# Nanobody mutations against a carrier domain from Actinomycetes

The most distinctive residue of this site is a serine at the start of a helix, the position where carrier domains typically receive their phosphopantetheine arm. Around it lies a mixed surface: exposed methionines, a valine and leucines, bordered by acidic residues and a few arginines. The target is a carrier domain-containing protein from Actinomycetes, and the binder is a nanobody (VHH). Structures and binding effects alike are computed, judged from modelled interfaces, and nothing here is measured.

Target sequence: MWDESFGELLRKHLPLLESGDELTPDLSLRDFGLDSMGMVSLLSSLEDMYGVRFVDDALNDDNFATPETLWNALAAMR

Starting nanobody sequence: QVQLVESGGGLVQPGGSLRLSCAASRSISSIDAVGWYRQAPGKERESVASHVRGSMIIYADSVKGRFTISRDNAKNTVYLQMNSLKPEDTAVYYCTTYESRSSELSWGQGTQVTVSS

Computed backbone of the complex, before any changes:
Amino acid sequence: MWDESFGELLRKHLPLLESGDELTPDLSLRDFGLDSMGMVSLLSSLEDMYGVRFVDDALNDDNFATPETLWNALAAMR
Amino acid sequence: QVQLVESGGGLVQPGGSLRLSCAASRSISSIDAVGWYRQAPGKERESVASHVRGSMIIYADSVKGRFTISRDNAKNTVYLQMNSLKPEDTAVYYCTTYESRSSELSWGQGTQVTVSS
């Protein structure tokens, strides 16, 4: 499962997720408000926070679909 | 700070085409993302098309297959080719850029696109 900092950062980029709502592993990031520029902001913040860089293989719709898929993509780069 | 100037908007009949241009004040080859947003009267601004780090292109579902984003790095210009236009595409279209180093999202003034018979 992801760490606290990842969860907090992800919530900042999900304007349709209320503070009392659970950030579940299969939650659709797009349905909860992650748009194209939000995704770019999120990936840039993740790069700064974890010292990684998203390259071509990591930049795809499947990796940014849910918190779990994004966390797994991030973990694979660490 | 990047200055963005859109052009190419106008009035077009349904089924028609327009090509929007966005001239940037400096090189866009190093900018993390370039893209297009639109805002229709009484609605929230929505992303239309984005070109992320030169490798990933994202379209809104409502425009997929009809709109094409491209860029010409030599001219520092971003384009949006809009085909098979529908009345619901009527909006002000904004060119946008994102720079991760400054966490800055830059916007142009917008160009009006009106699809009406």

Residues are numbered sequentially along each chain. The distinctive serine is the target's S36. In the starting model, the binder's S47 hydrogen-bonds to it, while A33, V52, Y98 and L105 cover the target's M37 and V40. M56 reaches M39, L59, N60 and D61, and the binder's R53 forms a salt bridge with the target's E47. Each step below changes the reference, meaning the best design so far, and a mutation is kept only when the predicted result improves.

## 1. M56F and S100N

Mutating M56 in CDR2 to F and S100 in CDR3 to N is predicted to be harmless, with no clear gain, so the reference stays as it is. F56 touches the same target residues as M56: M39, L59, N60 and D61. N100 adds a hydrogen bond and closer packing to the target's S44, where S100 makes only slight contact. The extra polar contact does not visibly improve the prediction.

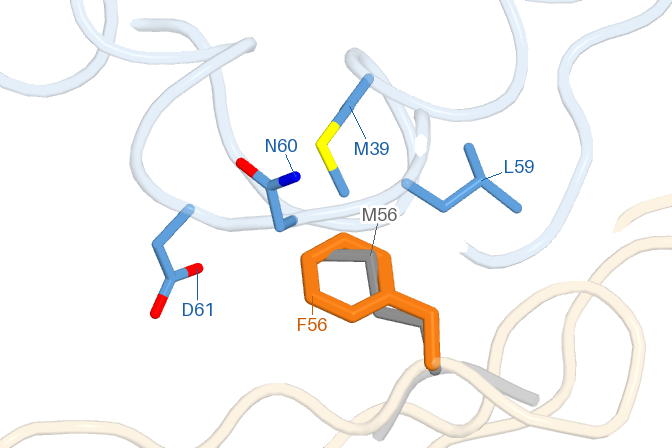
M56F in close-up, with the old side chain gray, the new one orange and the target's M39, L59, N60 and D61 blue. These views use one predicted model apiece and draw its polar contacts as dashes; the discussion ignores those that don't recur across predictions.

## 2. I58V

I58V, in CDR2, leaves the modelled interaction about as strong as before, and the reference keeps I58. The isoleucine packs on the target's S36 and M39; the shorter valine only grazes them, along with R30 and D61. Elsewhere, the binder's R53 gains packing on L43. The two side chains are both hydrophobic and differ little in size, which probably explains the small effect.

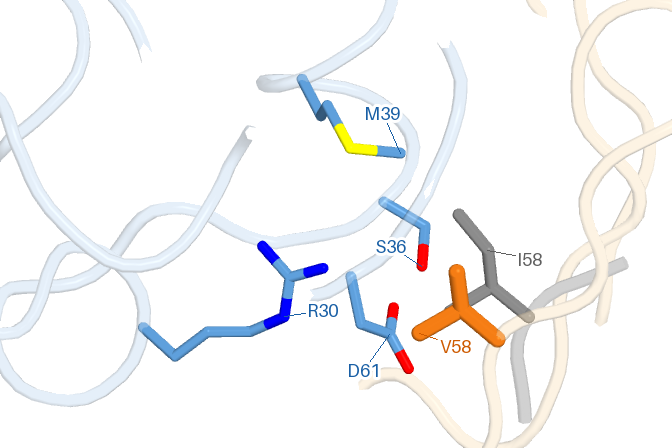
I58V beside the target's R30, S36, M39 and D61.

## 3. S55R

By the model, the nanobody is about equally likely to bind after S55R in CDR2, and the mutation is not carried forward. S55 hydrogen-bonds to the target's D56. R55 loses that bond but packs against the same aspartate. This single polar contact seems to carry little weight in the prediction.

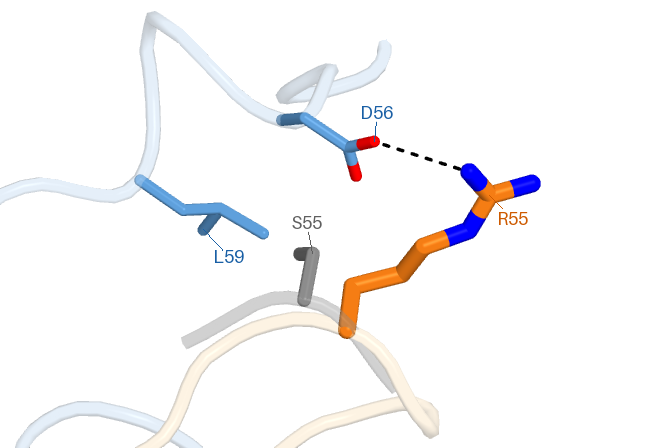
S55R beside the target's D56 and L59.

## 4. M56W

M56W, in CDR2, is predicted to be helpful, and W56 enters the reference. The tryptophan keeps the methionine's contacts with the target's M39, L59, N60 and D61, then adds packing on F64 and a hydrogen bond to D61. Y59 also gains a backbone hydrogen bond to the target's R30. On the debit side, I58 stops packing on M39 and the binder's K64 comes near R30, a like charge. Tryptophan's larger aromatic surface, together with its ability to hydrogen-bond, likely suits this mixed patch.

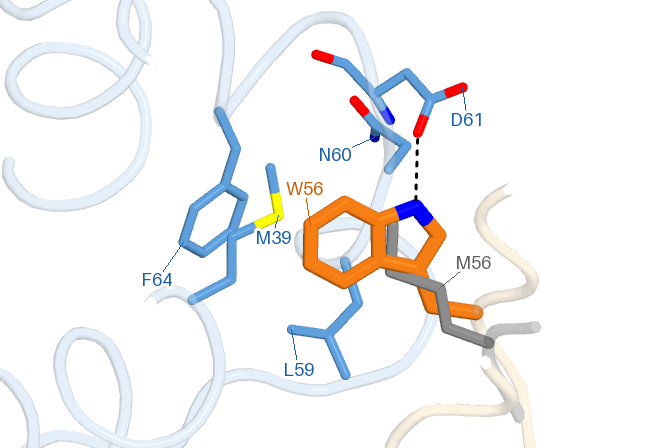
M56W beside the target's M39, L59, N60, D61 and F64.

## 5. S50I

With S50I in CDR2, the modelled interaction is neither clearly stronger nor clearly weaker, and S50 remains. The serine hydrogen-bonds to the target's S36, whereas the isoleucine can only pack on it. Other contacts disappear too: D32 with V40, Y37's hydrogen bond to D35, and Y59's backbone bond to R30. The binder's R53 now packs on the target's own R53. These losses would suggest a penalty, yet the prediction shows none, and the contacts do not explain why.

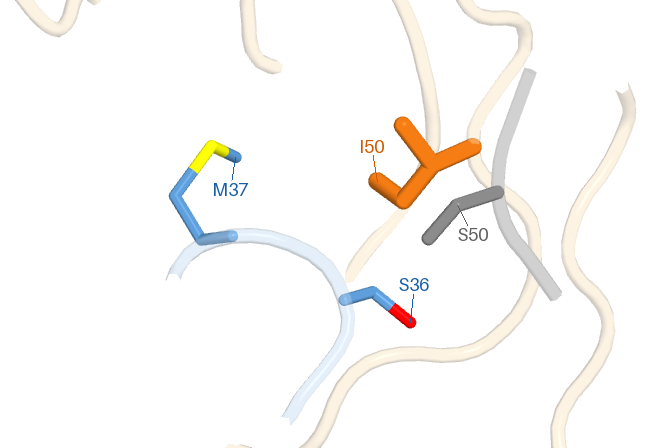
S50I beside the target's S36 and M37.

## 6. I58V and Y59I

Together, I58V and Y59I, neighbors in CDR2, make the design more likely to bind, by the model, and both join the reference. V58 packs on the target's M39, where I58 packs on S36. Position 59 keeps its hydrogen bond to R30, which comes from the backbone and so survives the change of side chain. Y98 loses its packing on S41. Since the two mutations arrive together, the gain cannot be assigned to either one.

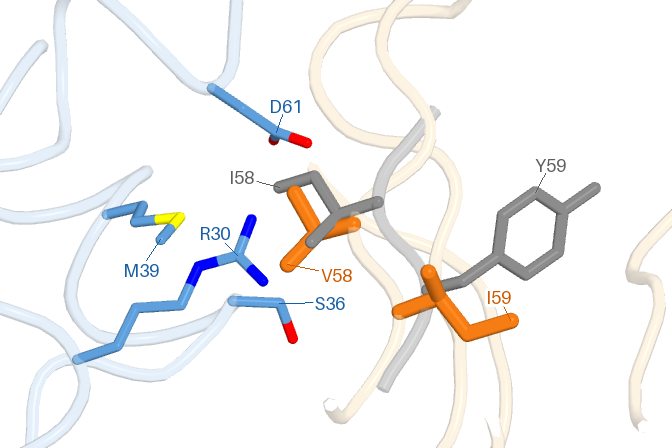
I58V and Y59I beside the target's R30, S36, M39 and D61.

## 7. I57G

I57G, in CDR2, is predicted to be harmful, and the reference retains I57. The isoleucine makes only marginal contact with the target's D61, and the glycine makes no steady contact at all. S55 even gains a hydrogen bond to D56. So little direct contact is lost that the interface does not account for the result; glycine's flexibility may loosen the loop.

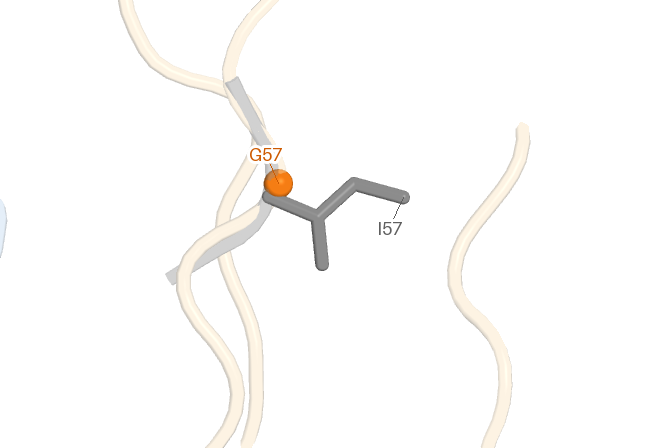
I57G, with no target residue close enough to be drawn.

## 8. S50D

The modelled interaction gets weaker with S50D in CDR2, so S50 stays. D50 preserves the hydrogen bond to the target's S36 and packs on it as well, while S55 gains a hydrogen bond to D56 and packing on it. What disappears is Y37's hydrogen bond to D35. A likely reason is charge: a new aspartate is a poor neighbor for a target surface that already carries the acidic D35.

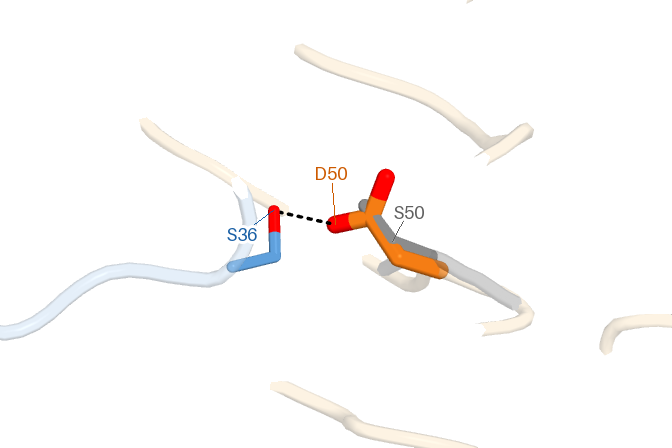
S50D beside the target's S36.

## 9. V58I and L105Q

V58I in CDR2 and L105Q in CDR3 are, as a pair, predicted to be harmless, and neither is kept. I58 shifts its packing from the target's M39 to S36, and Q105 still packs on M37 as L105 does. Around them, A33 gains packing on M37 and V40, and Y37 on D35, while D32 loses V40 and the binder's R53 loses L43. The gains and losses appear to balance.

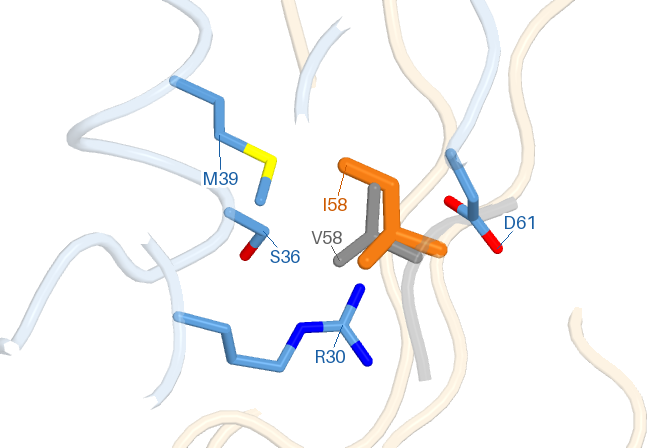
V58I beside the target's R30, S36, M39 and D61.

## 10. R53W

R53W, in CDR2, makes the nanobody far less likely to bind, by the model, and R53 is retained. The arginine packs on the target's L43 and L59, hydrogen-bonds to S44 and forms a salt bridge with E47, despite the like charge of the target's R53 nearby. The tryptophan keeps the packing on both leucines but none of the polar contacts. Losing the positive charge opposite E47 probably costs more than aromatic surface can repay.

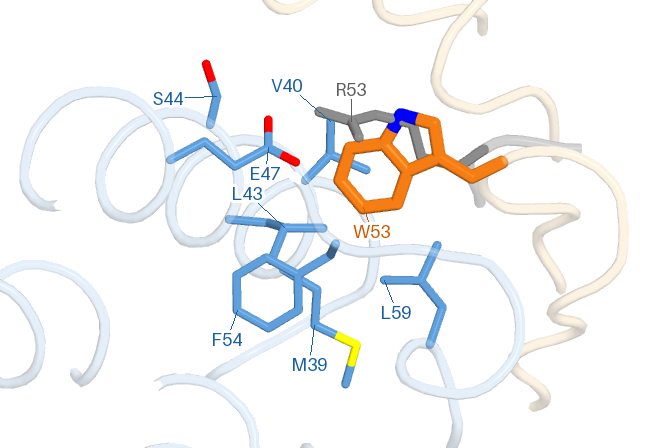
R53W beside target residues including L43, S44, E47 and L59.

## 11. S50Y and V58T

S50Y and V58T, both in CDR2, together are predicted to be harmful, and the reference is unchanged. Y50 packs on the target's S36 and M37 but gives up the serine's hydrogen bond to S36. T58 makes a hydrogen bond to S36 in place of V58's packing on M39. V52 also loses V40, and both R53 and S100 lose their hydrogen bonds to S44. The bulkier Y50 may disturb this close-fitting region, though the pair does not show which mutation does the harm.

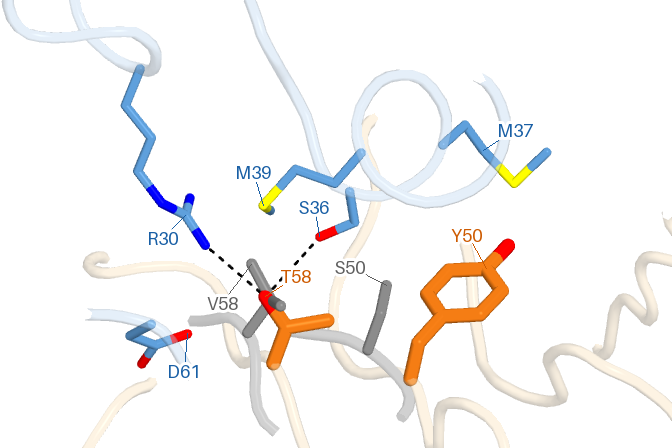
S50Y and V58T beside the target's R30, S36, M37, M39 and D61.

## 12. S55P and W56R

Combining S55P with W56R in CDR2 is predicted to be strongly harmful, and neither mutation is kept. In the reference, S55 lightly touches the target's D56, while W56 covers M39, L59, N60, D61 and F64 and hydrogen-bonds to D61. The model cannot place the double mutant reliably, so its new contacts cannot be read. Losing the broad tryptophan surface is a plausible cause, but proline's rigidity could matter as well.

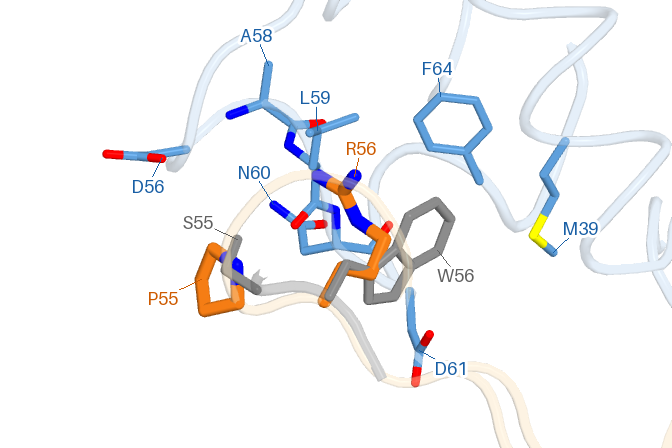
S55P and W56R laid onto the earlier design's pose, beside target residues including M39, D56, L59, D61 and F64.

## 13. A33L

A33L, in CDR1, makes the modelled interaction much stronger, and L33 becomes part of the reference. A33 only grazes the target's V40; L33 packs on V40, M37 and S36. The binder's D61 also gains a salt bridge with the target's R30. The larger hydrophobic side chain probably fills space against M37 and V40 that alanine leaves open.

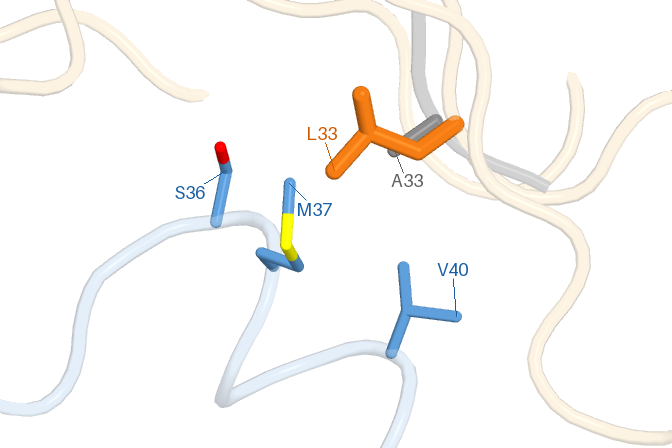
A33L beside the target's S36, M37 and V40.

## 14. I31F, V52I, I57W and Y98I

Four mutations, I31F in CDR1, V52I and I57W in CDR2 and Y98I in CDR3, are together predicted to be helpful, and all four are carried forward. I52 adds the target's M39 to the packing on V40 that V52 already has. I98 covers M37 and V40 just as Y98 does, W57 still only skims D61, and F31 has no steady contact. Meanwhile L33 and V58 lose packing on S36, and S47 loses D35. The contacts do not single out a source for the gain.

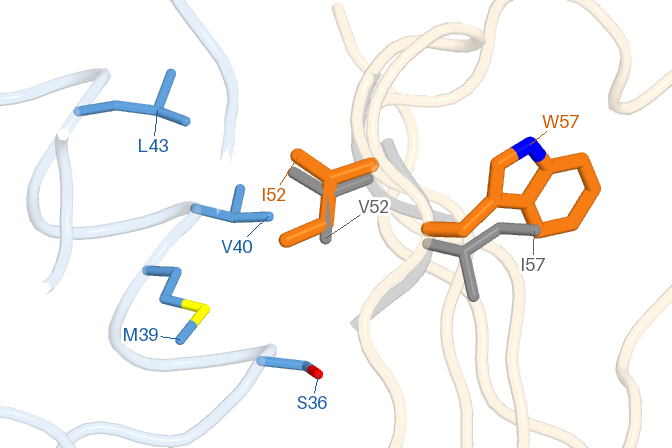
V52I and I57W beside the target's S36, M39, V40 and L43.

## 15. L33A

Returning CDR1 position 33 to alanine, L33A, is predicted to be strongly harmful, so L33 stays. A33 still packs on the target's M37 and V40, but D32 loses V40, Y37 loses its hydrogen bond to the backbone of M37, and I52 loses M39. New packing by S47 on D35, V58 on S36 and the binder's R53 on the target's R53 does not compensate. The smaller side chain probably supports this hydrophobic center less well.

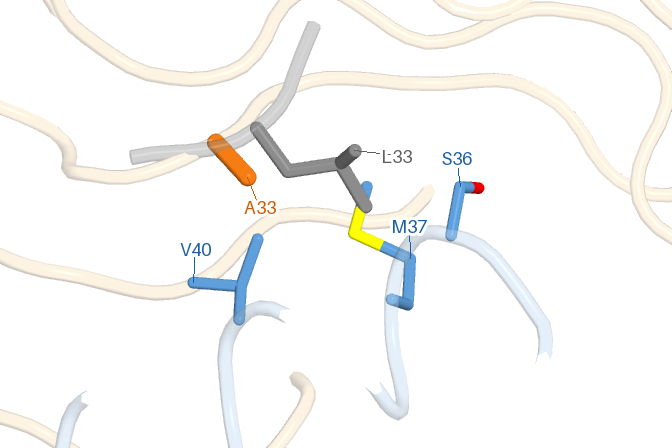
L33A beside the target's S36, M37 and V40.

## 16. S55A

S55A, in CDR2, leaves the predicted binding essentially unchanged, and S55 is kept. Both side chains pack on the target's D56, and L33 gains packing on S36. In this reference the serine makes no hydrogen bond to D56, so removing its hydroxyl likely gives up little.

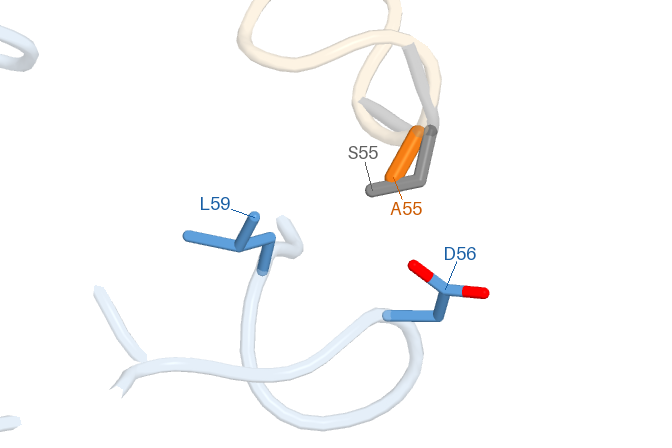
S55A beside the target's D56 and L59.

## The final design

The final design carries I31F, A33L, V52I, M56W, I57W, I58V, Y59I and Y98I. The model places it confidently and predicts far stronger binding than for the starting nanobody.

Final nanobody sequence: QVQLVESGGGLVQPGGSLRLSCAASRSISSFDLVGWYRQAPGKERESVASHIRGSWWVIADSVKGRFTISRDNAKNTVYLQMNSLKPEDTAVYYCTTIESRSSELSWGQGTQVTVSS

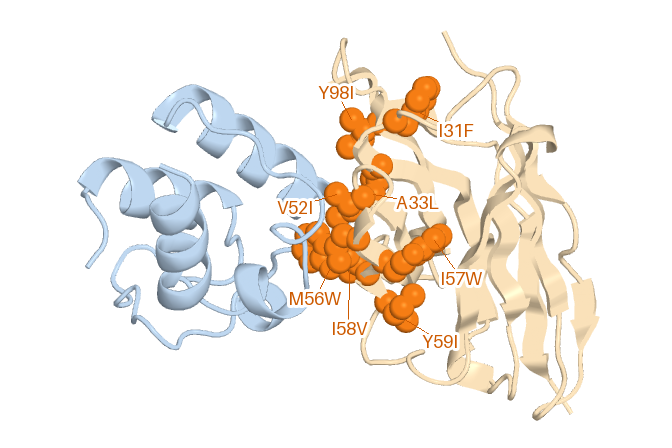
The whole final complex, with the target pale blue, the binder pale orange and the side chains that differ from the start as orange spheres.

## What this target wants from a binder

The predictions favor a hydrophobic center facing the target's M37 and V40. Position 33 is its clearest anchor: leucine is strongly preferred to alanine in both directions tested. Isoleucines at 52 and 98 fit the same surface, but they arrive within a group of four, so their separate value is unknown.

Position 56 favors tryptophan, which spans M39, L59, N60, D61 and F64 and bonds to D61. Phenylalanine, tested alongside S100N, brings no clear gain over methionine, so an aromatic ring alone does not appear sufficient. Arginine fares very badly there, though only in company with S55P.

Position 53 needs its positive charge opposite E47, with S44 close by; aromatic packing is no substitute. At position 50, a small serine bonded to S36 is a sound choice. Isoleucine is tolerated, aspartate is disfavored, and tyrosine appears only in a harmful pair.

Position 58 accepts valine or isoleucine, while threonine is tested only in that same harmful pair. Position 55 is permissive, taking serine, arginine or alanine with little change, though proline there remains suspect. Position 57 makes almost no contact, yet glycine is disfavored, so a side chain should be kept.

Overall, the predictions favor filling the methionine and valine surface, keeping the arginine that faces E47, and avoiding added negative charge near D35 and S36.